Fitting an antibody to a Nocardia DUF2283 protein

A protein surface that mixes charged, aromatic and aliphatic side chains poses an awkward problem: a binder must cover the nonpolar parts while compensating the polar groups for the water they lose. The target here, a DUF2283 domain-containing protein from Nocardia, offered such a surface, spread over strands and loops. All structures and outcomes were computed rather than measured, with each effect judged by comparing predicted interfaces.

Target sequence: MNPDLIDYVTWDDQHNVAYLALRQNTAGPRYAARTLPVQDSTDNEVVAALDFGADGELIGIELLRADSQLSAALKAKARTASETE

Starting antibody Fv: VH: QVQLVESGGGVVRPGRSLRLSCAASGFTFSKTGMNWVRQAPGKGLEWVAYIRYRGIQKYYRDSVKGRFTISRDDSKNTLYLQMNSLRTEDTAVYYCARAGEVSTSDGQLVEVMDVWGLGTTVTVSS VL: DIVMTQSPLSLSVTPGEPASISCRSSQSVVGPFGEDYLDWYLQKPGHSPQLLIYLASNRASGVPDRFSGSGSGTEYTLKISRVEAEDVGVYYCMQNLEVPFTFGQGTKLEIK

Folding the sequences together gives this model.
Amino acid sequence: MNPDLIDYVTWDDQHNVAYLALRQNTAGPRYAARTLPVQDSTDNEVVAALDFGADGELIGIELLRADSQLSAALKAKARTASETE
Amino acid sequence: QVQLVESGGGVVRPGRSLRLSCAASGFTFSKTGMNWVRQAPGKGLEWVAYIRYRGIQKYYRDSVKGRFTISRDDSKNTLYLQMNSLRTEDTAVYYCARAGEVSTSDGQLVEVMDVWGLGTTVTVSS
Amino acid sequence: DIVMTQSPLSLSVTPGEPASISCRSSQSVVGPFGEDYLDWYLQKPGHSPQLLIYLASNRASGVPDRFSGSGSGTEYTLKISRVEAEDVGVYYCMQNLEVPFTFGQGTKLEIK
């Protein structure tokens, strides 16, 4: 049985963004003390961001072109959260 | 011009509810984190809650967890604070403050509360 | 929770003289890449707070250069080189490294 290293995935398909929350050693979501933007070199648009906690641990990844950046498996994981009413 | 305007304050009895609103303009609200900070009469500043852009990550001070809910509607550029089970110690001016981004010396981004609203007053008394 | 302790809690200053306000944190507010997560705010009488200094030493836009911040780790100082009448108000330090974000108690600055 493999532990799930992605705690949750959210996907806002209207705005084409997603968030990958990485599994934490602590309960609940962690505050991102530092965010490192990732820019597309051709247009200088931010296409992703890396979130780091106060200790420097990578805690999450934001995707700003989610429909092309999410794998089918990650889209499936996200659908429970975004399609549940 | 960046502007934040709070509303929804009032006088209520303990145990009742209020919903505060913060109307934002002059910046891309949907890409910006937001805070509520309060100040009791004659007292200092006290952080209450933070909501990240997209609205999934929310954080609260312990004394309001389970009673207050921070939320946002990006289509209306509006931040909310739903305050349930109000207590007399919740009496304060409530400010919304945006989590503006500043660059570190190495070009990374951190958030600071760089723009504050004018505040709305909540009074909880019997 | 990171406790922020300011001193003094009250200052009375003759115009043109310097002022200095200290802020101590109960644990380090240095982030993962070495920056100091310590901000200073001024609340003038009857107004909402305004950002003065961010990341310990950077002046916010429009803040006069008579304001300066310094310090590292757990000890930080806000200095006003020559106090003016418009500097009256309450000064707060705040850490934003970890939630809950926490403020110092405030330092009230008055003109003698």

Antibody residues carry H: for the heavy chain or L: for the light, and target residues have no prefix. Numbering is sequential along each chain.

The first step paired H:Q108D with L:E35Q. H:Gln108, in CDR-H3, hydrogen-bonded to the target's Arg34 and lay against Leu36, while L:Glu35, in CDR-L1, only grazed Arg34. In the model, the pair left binding no better or worse, so the starting design stayed. The aspartate formed a salt bridge with Arg34 and the new glutamine a hydrogen bond, perhaps gaining only what desolvation cost.

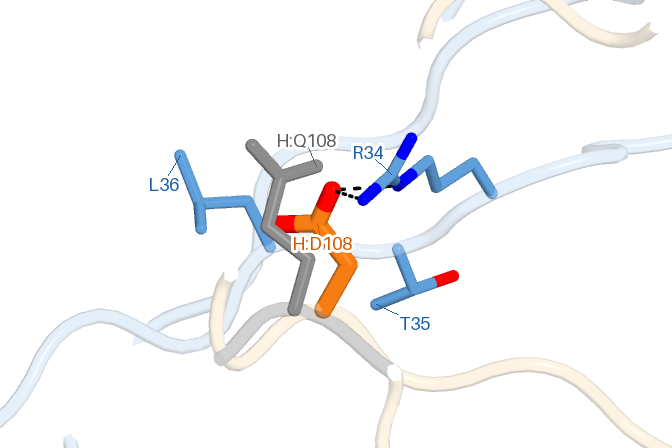
H:Q108D beside Arg34, Thr35 and Leu36, with the old side chain gray, the new one orange and target residues blue. These views use one predicted model apiece and draw its polar contacts as dashes; the discussion ignores those that don't recur across predictions.

Next came H:Y50N in CDR-H2 and L:L97W in CDR-L3, replacing residues that rested on Tyr31 and Ala54, respectively. The predicted association deteriorated sharply. The antibody could not be placed reliably, so its contacts were unknown; lost aromatic packing and crowding by tryptophan were both plausible causes.

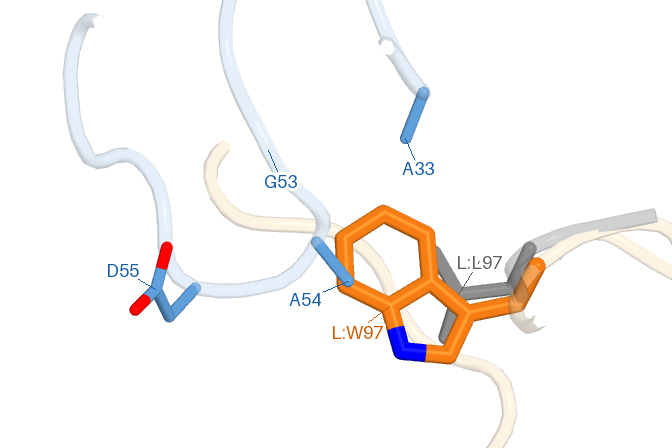
L:L97W laid onto the earlier design's pose, near Ala33, Gly53, Ala54 and Asp55.

H:Q108A shortened the glutamine that touched Arg34 and Leu36. The predicted effect on affinity was strongly beneficial, making this the best design so far. Alanine still met Arg34, and elsewhere H:Glu111 gained a hydrogen bond to Tyr31 while H:Gln57 lost one to Tyr19. Since aspartate had made no difference, a small nonpolar residue may have let the antibody settle without burying a polar group.

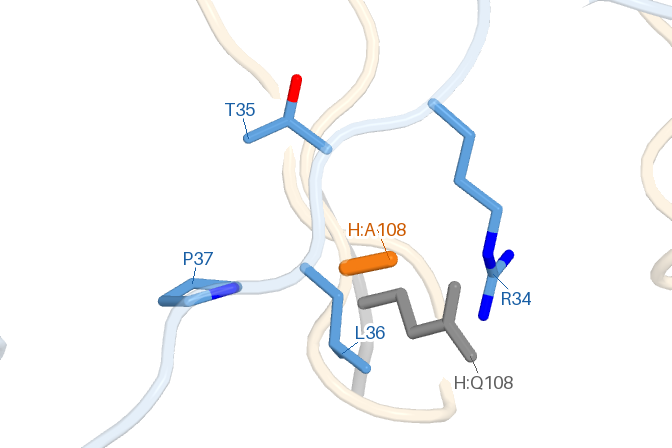
H:Q108A with target residues Arg34 through Pro37.

H:Q57F replaced a CDR-H2 glutamine that now only brushed Tyr8 and Tyr19. With it in place, the antibody was predicted to match the best design so far, and it was not kept. Phenylalanine leaned on Tyr19 and Arg30, but H:Ile56 left Tyr8 and Thr10, suggesting an even trade.

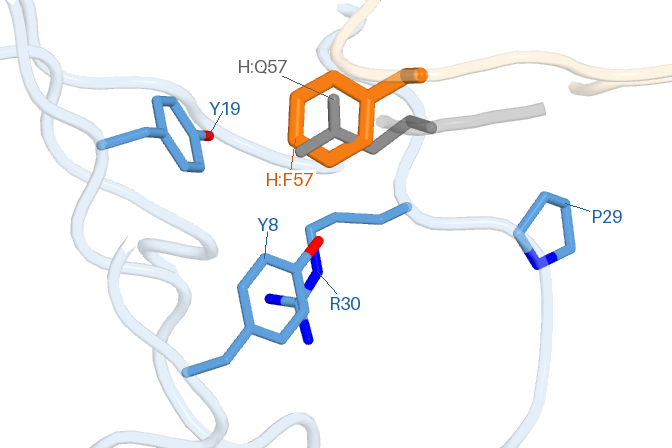
H:Q57F among Tyr8, Tyr19, Pro29 and Arg30.

In the same loop, H:R54S was combined with H:I56V. The arginine touched Val17 and formed a salt bridge with Glu62; the isoleucine covered Tyr8 and Thr10. The modelled complex appeared less stable than the best design so far. Valine kept both neighbors whereas serine found no lasting partner, which pointed to position 54 without isolating it.

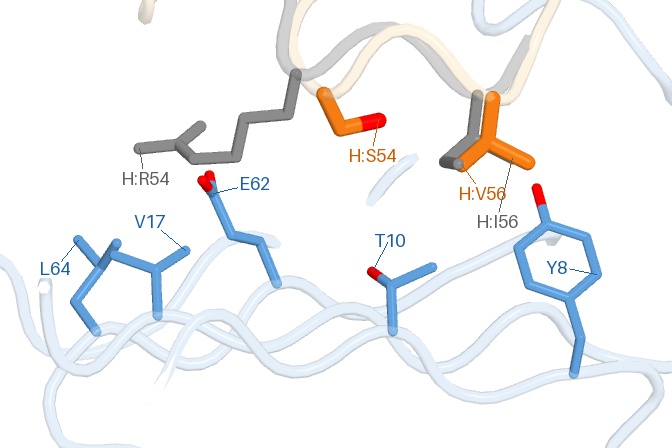
H:R54S and H:I56V with Tyr8, Thr10, Val17, Glu62 and Leu64.

The next step joined H:L109V, L:Y37S and L:F101P. H:Leu109 touched Pro37 and hydrogen-bonded to Thr35, backbone to backbone. L:Tyr37 lay against Ala33 and bonded to its backbone, and L:Phe101 rested on Tyr31. Together the substitutions were a large setback for predicted binding. Valine preserved its contacts, but serine and proline disengaged, making the missing light-chain rings the likelier cause.

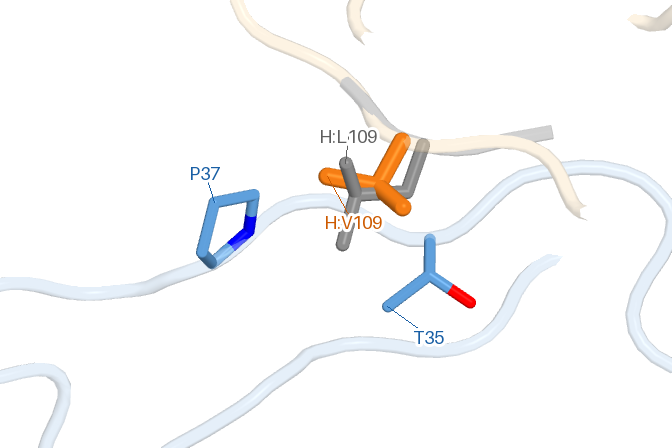
H:L109V beside Thr35 and Pro37.

L:E35D shortened a glutamate that, in the best design so far, formed a salt bridge with Arg34. Modelled binding was about the same, and glutamate stayed. Aspartate made the same bridge, so either length apparently served.

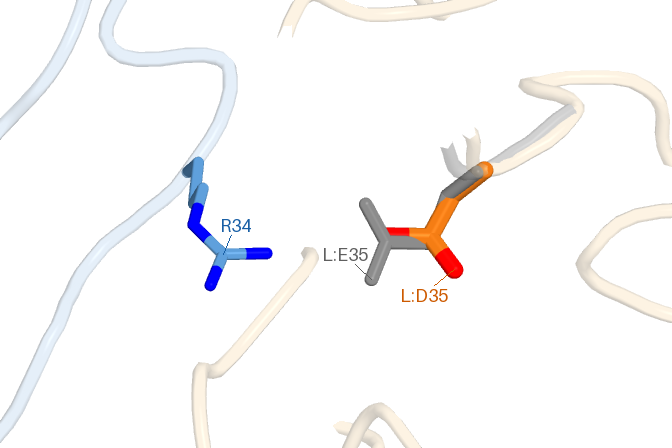
L:E35D beside Arg34.

H:D106F and L:E35W put aromatic rings in place of acidic residues that both paired with Arg34. The computed association deteriorated greatly, and no trustworthy arrangement of the complex emerged. Removing the arginine's countercharges could have been responsible, as could the added bulk.

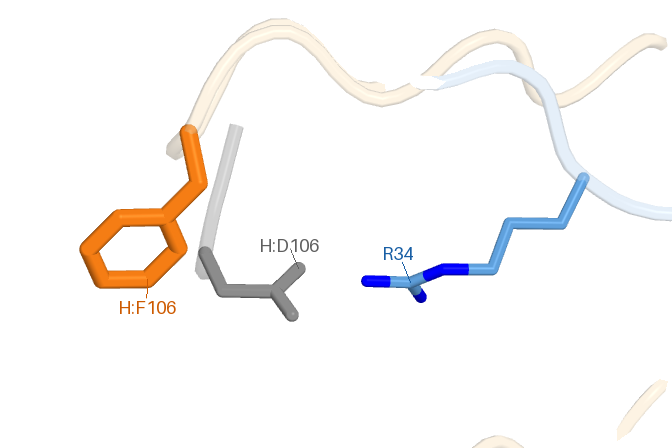
H:D106F laid onto the earlier design's pose, near Arg34.

L:F101K changed only the CDR-L3 phenylalanine lying against Tyr31. The expected effect on affinity was detrimental. Lysine still reached Tyr31, but a flexible, charged chain was probably a poor substitute for a ring against that tyrosine.

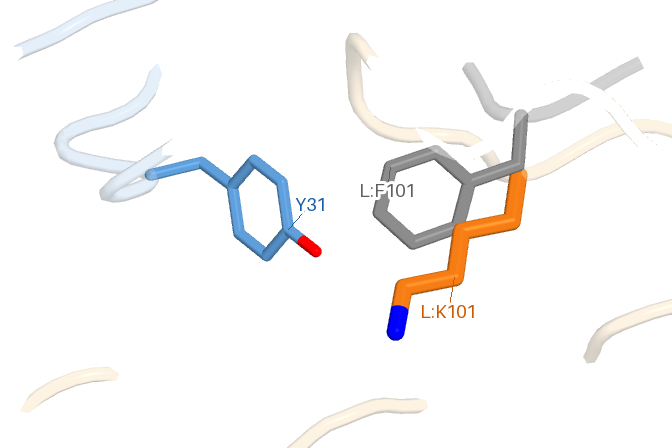
L:F101K beside Tyr31.

H:Y59V came with H:L109T. The tyrosine spanned Pro29, Arg30 and Tyr31 and bonded to the Arg30 backbone, while the leucine contacted Thr35 and Pro37. The variant was predicted to match the best design so far and was set aside. Valine touched only Pro29, and threonine kept only the backbone bond to Thr35. New contacts from H:Gln57 to Tyr19 and Arg30 may have compensated.

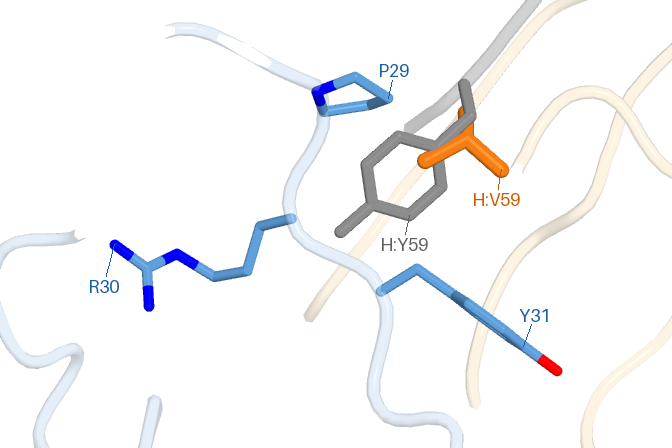
H:Y59V with Pro29, Arg30 and Tyr31.

H:Y53R, H:I56L and H:Q57H then altered CDR-H2 together. The tyrosine hydrogen-bonded to Glu62, the isoleucine covered Tyr8 and Thr10, and the glutamine scarcely reached the target. Carrying all three, the modelled complex appeared more stable, and this became the best design so far. Arginine formed a salt bridge with Glu62, leucine lay on Thr10 and Tyr19, and histidine bonded to Tyr8 while touching Tyr19 and Pro29. Charge pairing and fuller packing probably contributed, though no substitution could be credited alone.

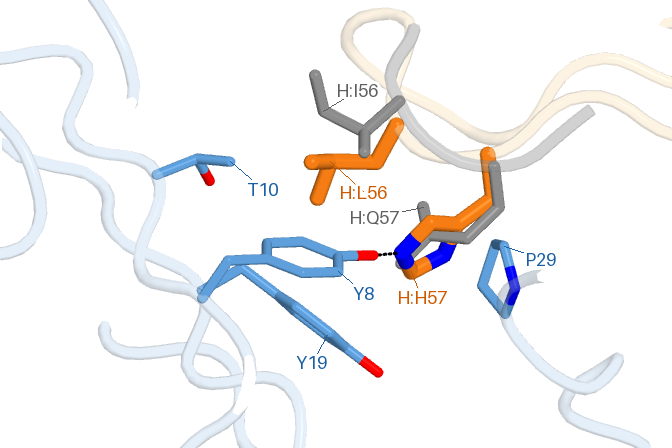
H:I56L and H:Q57H with Tyr8, Thr10, Tyr19 and Pro29.

H:R54F was tried with L:E35D. The arginine contacted Val17 and Glu62, and the glutamate paired with Arg34. The combination was an improvement for predicted binding and was carried forward. Phenylalanine nestled among His15, Val17, Glu62 and Leu64, while the aspartate hardly reached Arg34. H:Arg52 gained a salt bridge to Glu62, and framework residue H:Asp74 bonded to His15. Because L:E35D alone had been neutral earlier, the ring probably supplied the gain, covering a partly nonpolar patch while neighboring arginines satisfied Glu62.

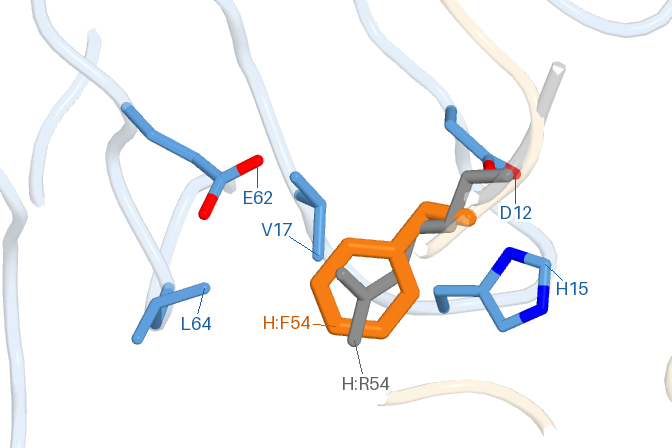
H:R54F among Asp12, His15, Val17, Glu62 and Leu64.

H:F54L, H:L109I and L:Y37I replaced that ring, the leucine on Pro37 and the tyrosine on Ala33. In the model, they left the antibody far worse at binding. H:Leu54 reached only His15 and Val17, and L:Ile37 lost Ala33, whereas H:Ile109 retained its contacts. The loss of either ring, or both, seemed the likeliest explanation.

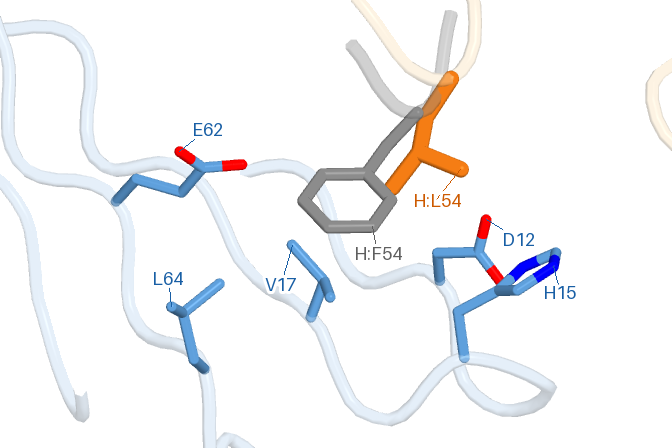
H:F54L among Asp12, His15, Val17, Glu62 and Leu64.

H:F54R and H:L56G exchanged the same phenylalanine and the leucine lying on Thr10 and Tyr19. The predicted association deteriorated. Arginine recovered its salt bridge with Glu62, but glycine made no steady contact and H:Asp74 released His15. The restored charge pair apparently could not repay the lost packing.

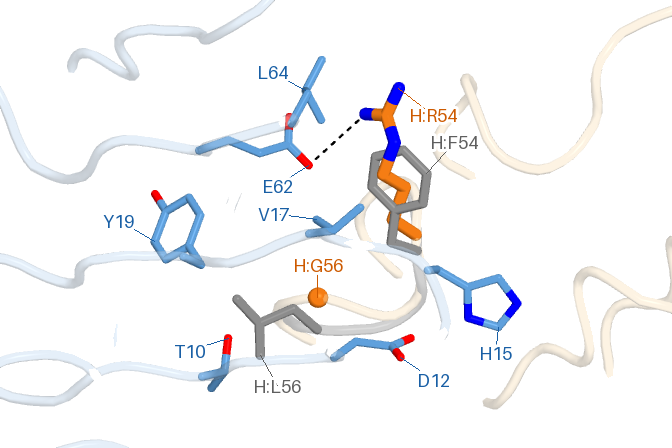
H:F54R and H:L56G with Thr10, His15, Val17, Tyr19, Glu62 and Leu64.

H:L56I changed only the branching of the residue on Thr10 and Tyr19. Essentially no effect on affinity was predicted, so leucine stayed. Isoleucine kept both partners, suggesting that either isomer fitted; added contacts with Ala81 and Thr84 brought no evident benefit.

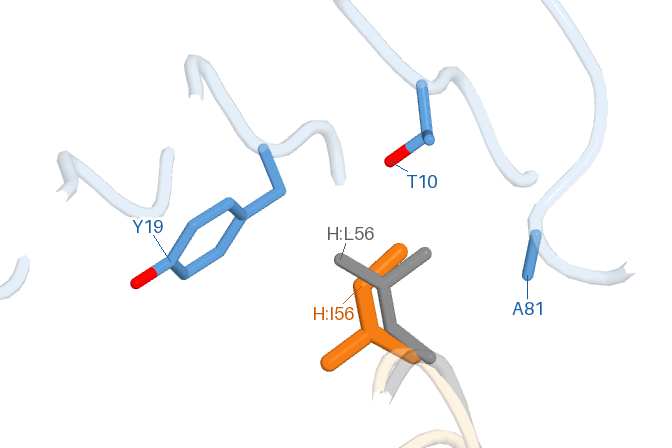
H:L56I with Thr10, Tyr19 and Ala81.

H:G107K added a long side chain where a CDR-H3 glycine skimmed Pro37. The variant was predicted to equal the best design so far and was not adopted. Lysine merely brushed Leu36 and Pro37, probably remaining mostly in solvent.

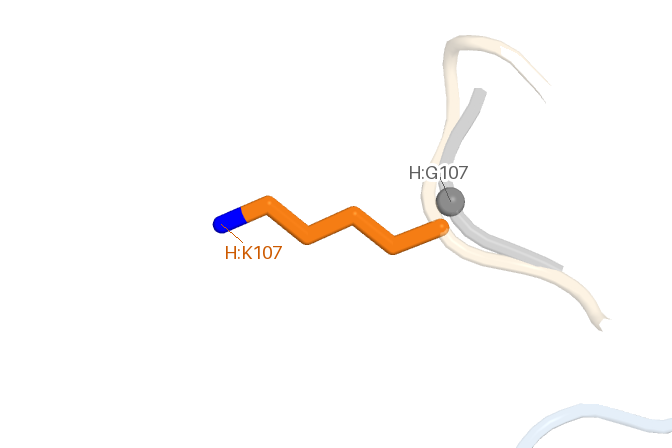
H:G107K, with no target residue close enough to be drawn.

Another step combined H:R52K, L:P32K and L:Y37L. The arginine paired with Asp51 and Glu62, the proline lay along Ala54, Asp55 and Gly56, and the tyrosine held Ala33. The modelled complex appeared less stable than the best design so far. H:Lys52 kept the salt bridges and L:Lys32 made a backbone bond to Ala54, but L:Leu37, lacking a hydroxyl, lost the bond to Ala33. That loss was a plausible cause, though not an isolated one.

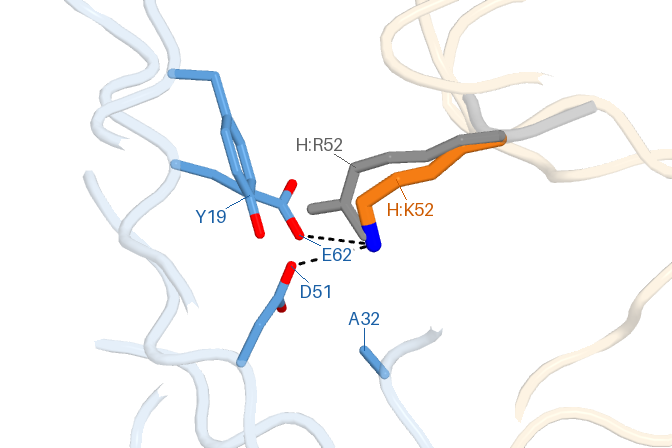
H:R52K with Tyr19, Ala32, Asp51 and Glu62.

The best design overall carried H:Y53R, H:R54F, H:I56L, H:Q57H, H:Q108A and L:E35D, and was predicted to bind far better than the start.

Final sequence: VH: QVQLVESGGGVVRPGRSLRLSCAASGFTFSKTGMNWVRQAPGKGLEWVAYIRRFGLHKYYRDSVKGRFTISRDDSKNTLYLQMNSLRTEDTAVYYCARAGEVSTSDGALVEVMDVWGLGTTVTVSS VL: DIVMTQSPLSLSVTPGEPASISCRSSQSVVGPFGDDYLDWYLQKPGHSPQLLIYLASNRASGVPDRFSGSGSGTEYTLKISRVEAEDVGVYYCMQNLEVPFTFGQGTKLEIK

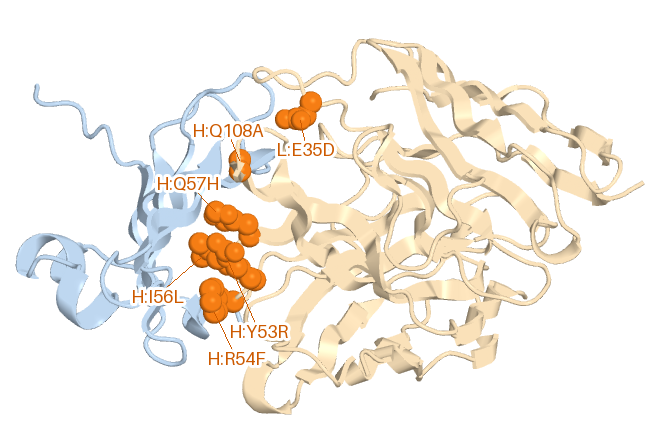
The whole final complex, with the target pale blue, the antibody pale orange and side chains that differ from the start as orange spheres.

Against the target's strands, the predictions favored a CDR-H2 that combined charge with packing: positive residues at H:52 and H:53 for Asp51 and Glu62, an aromatic ring at H:54, leucine or isoleucine at H:56, and histidine at H:57 as part of that combination. Near Arg34, they favored a small nonpolar residue at H:108, the clearest single gain, with acidic residues retained at H:106 and L:35. The backbone bond from H:109 to Thr35 survived every side chain tried.

The predictions also favored keeping rings against Tyr31, at L:101 and less certainly H:50, and tyrosine at L:37 for the Ala33 backbone, although that residue was never changed alone. They argued against a positive charge at L:101, against cutting back H:54 and H:56, and against replacing the acids around Arg34 with bulky aromatics. An extra hydrogen bond or salt bridge was not in itself enough to improve predicted binding.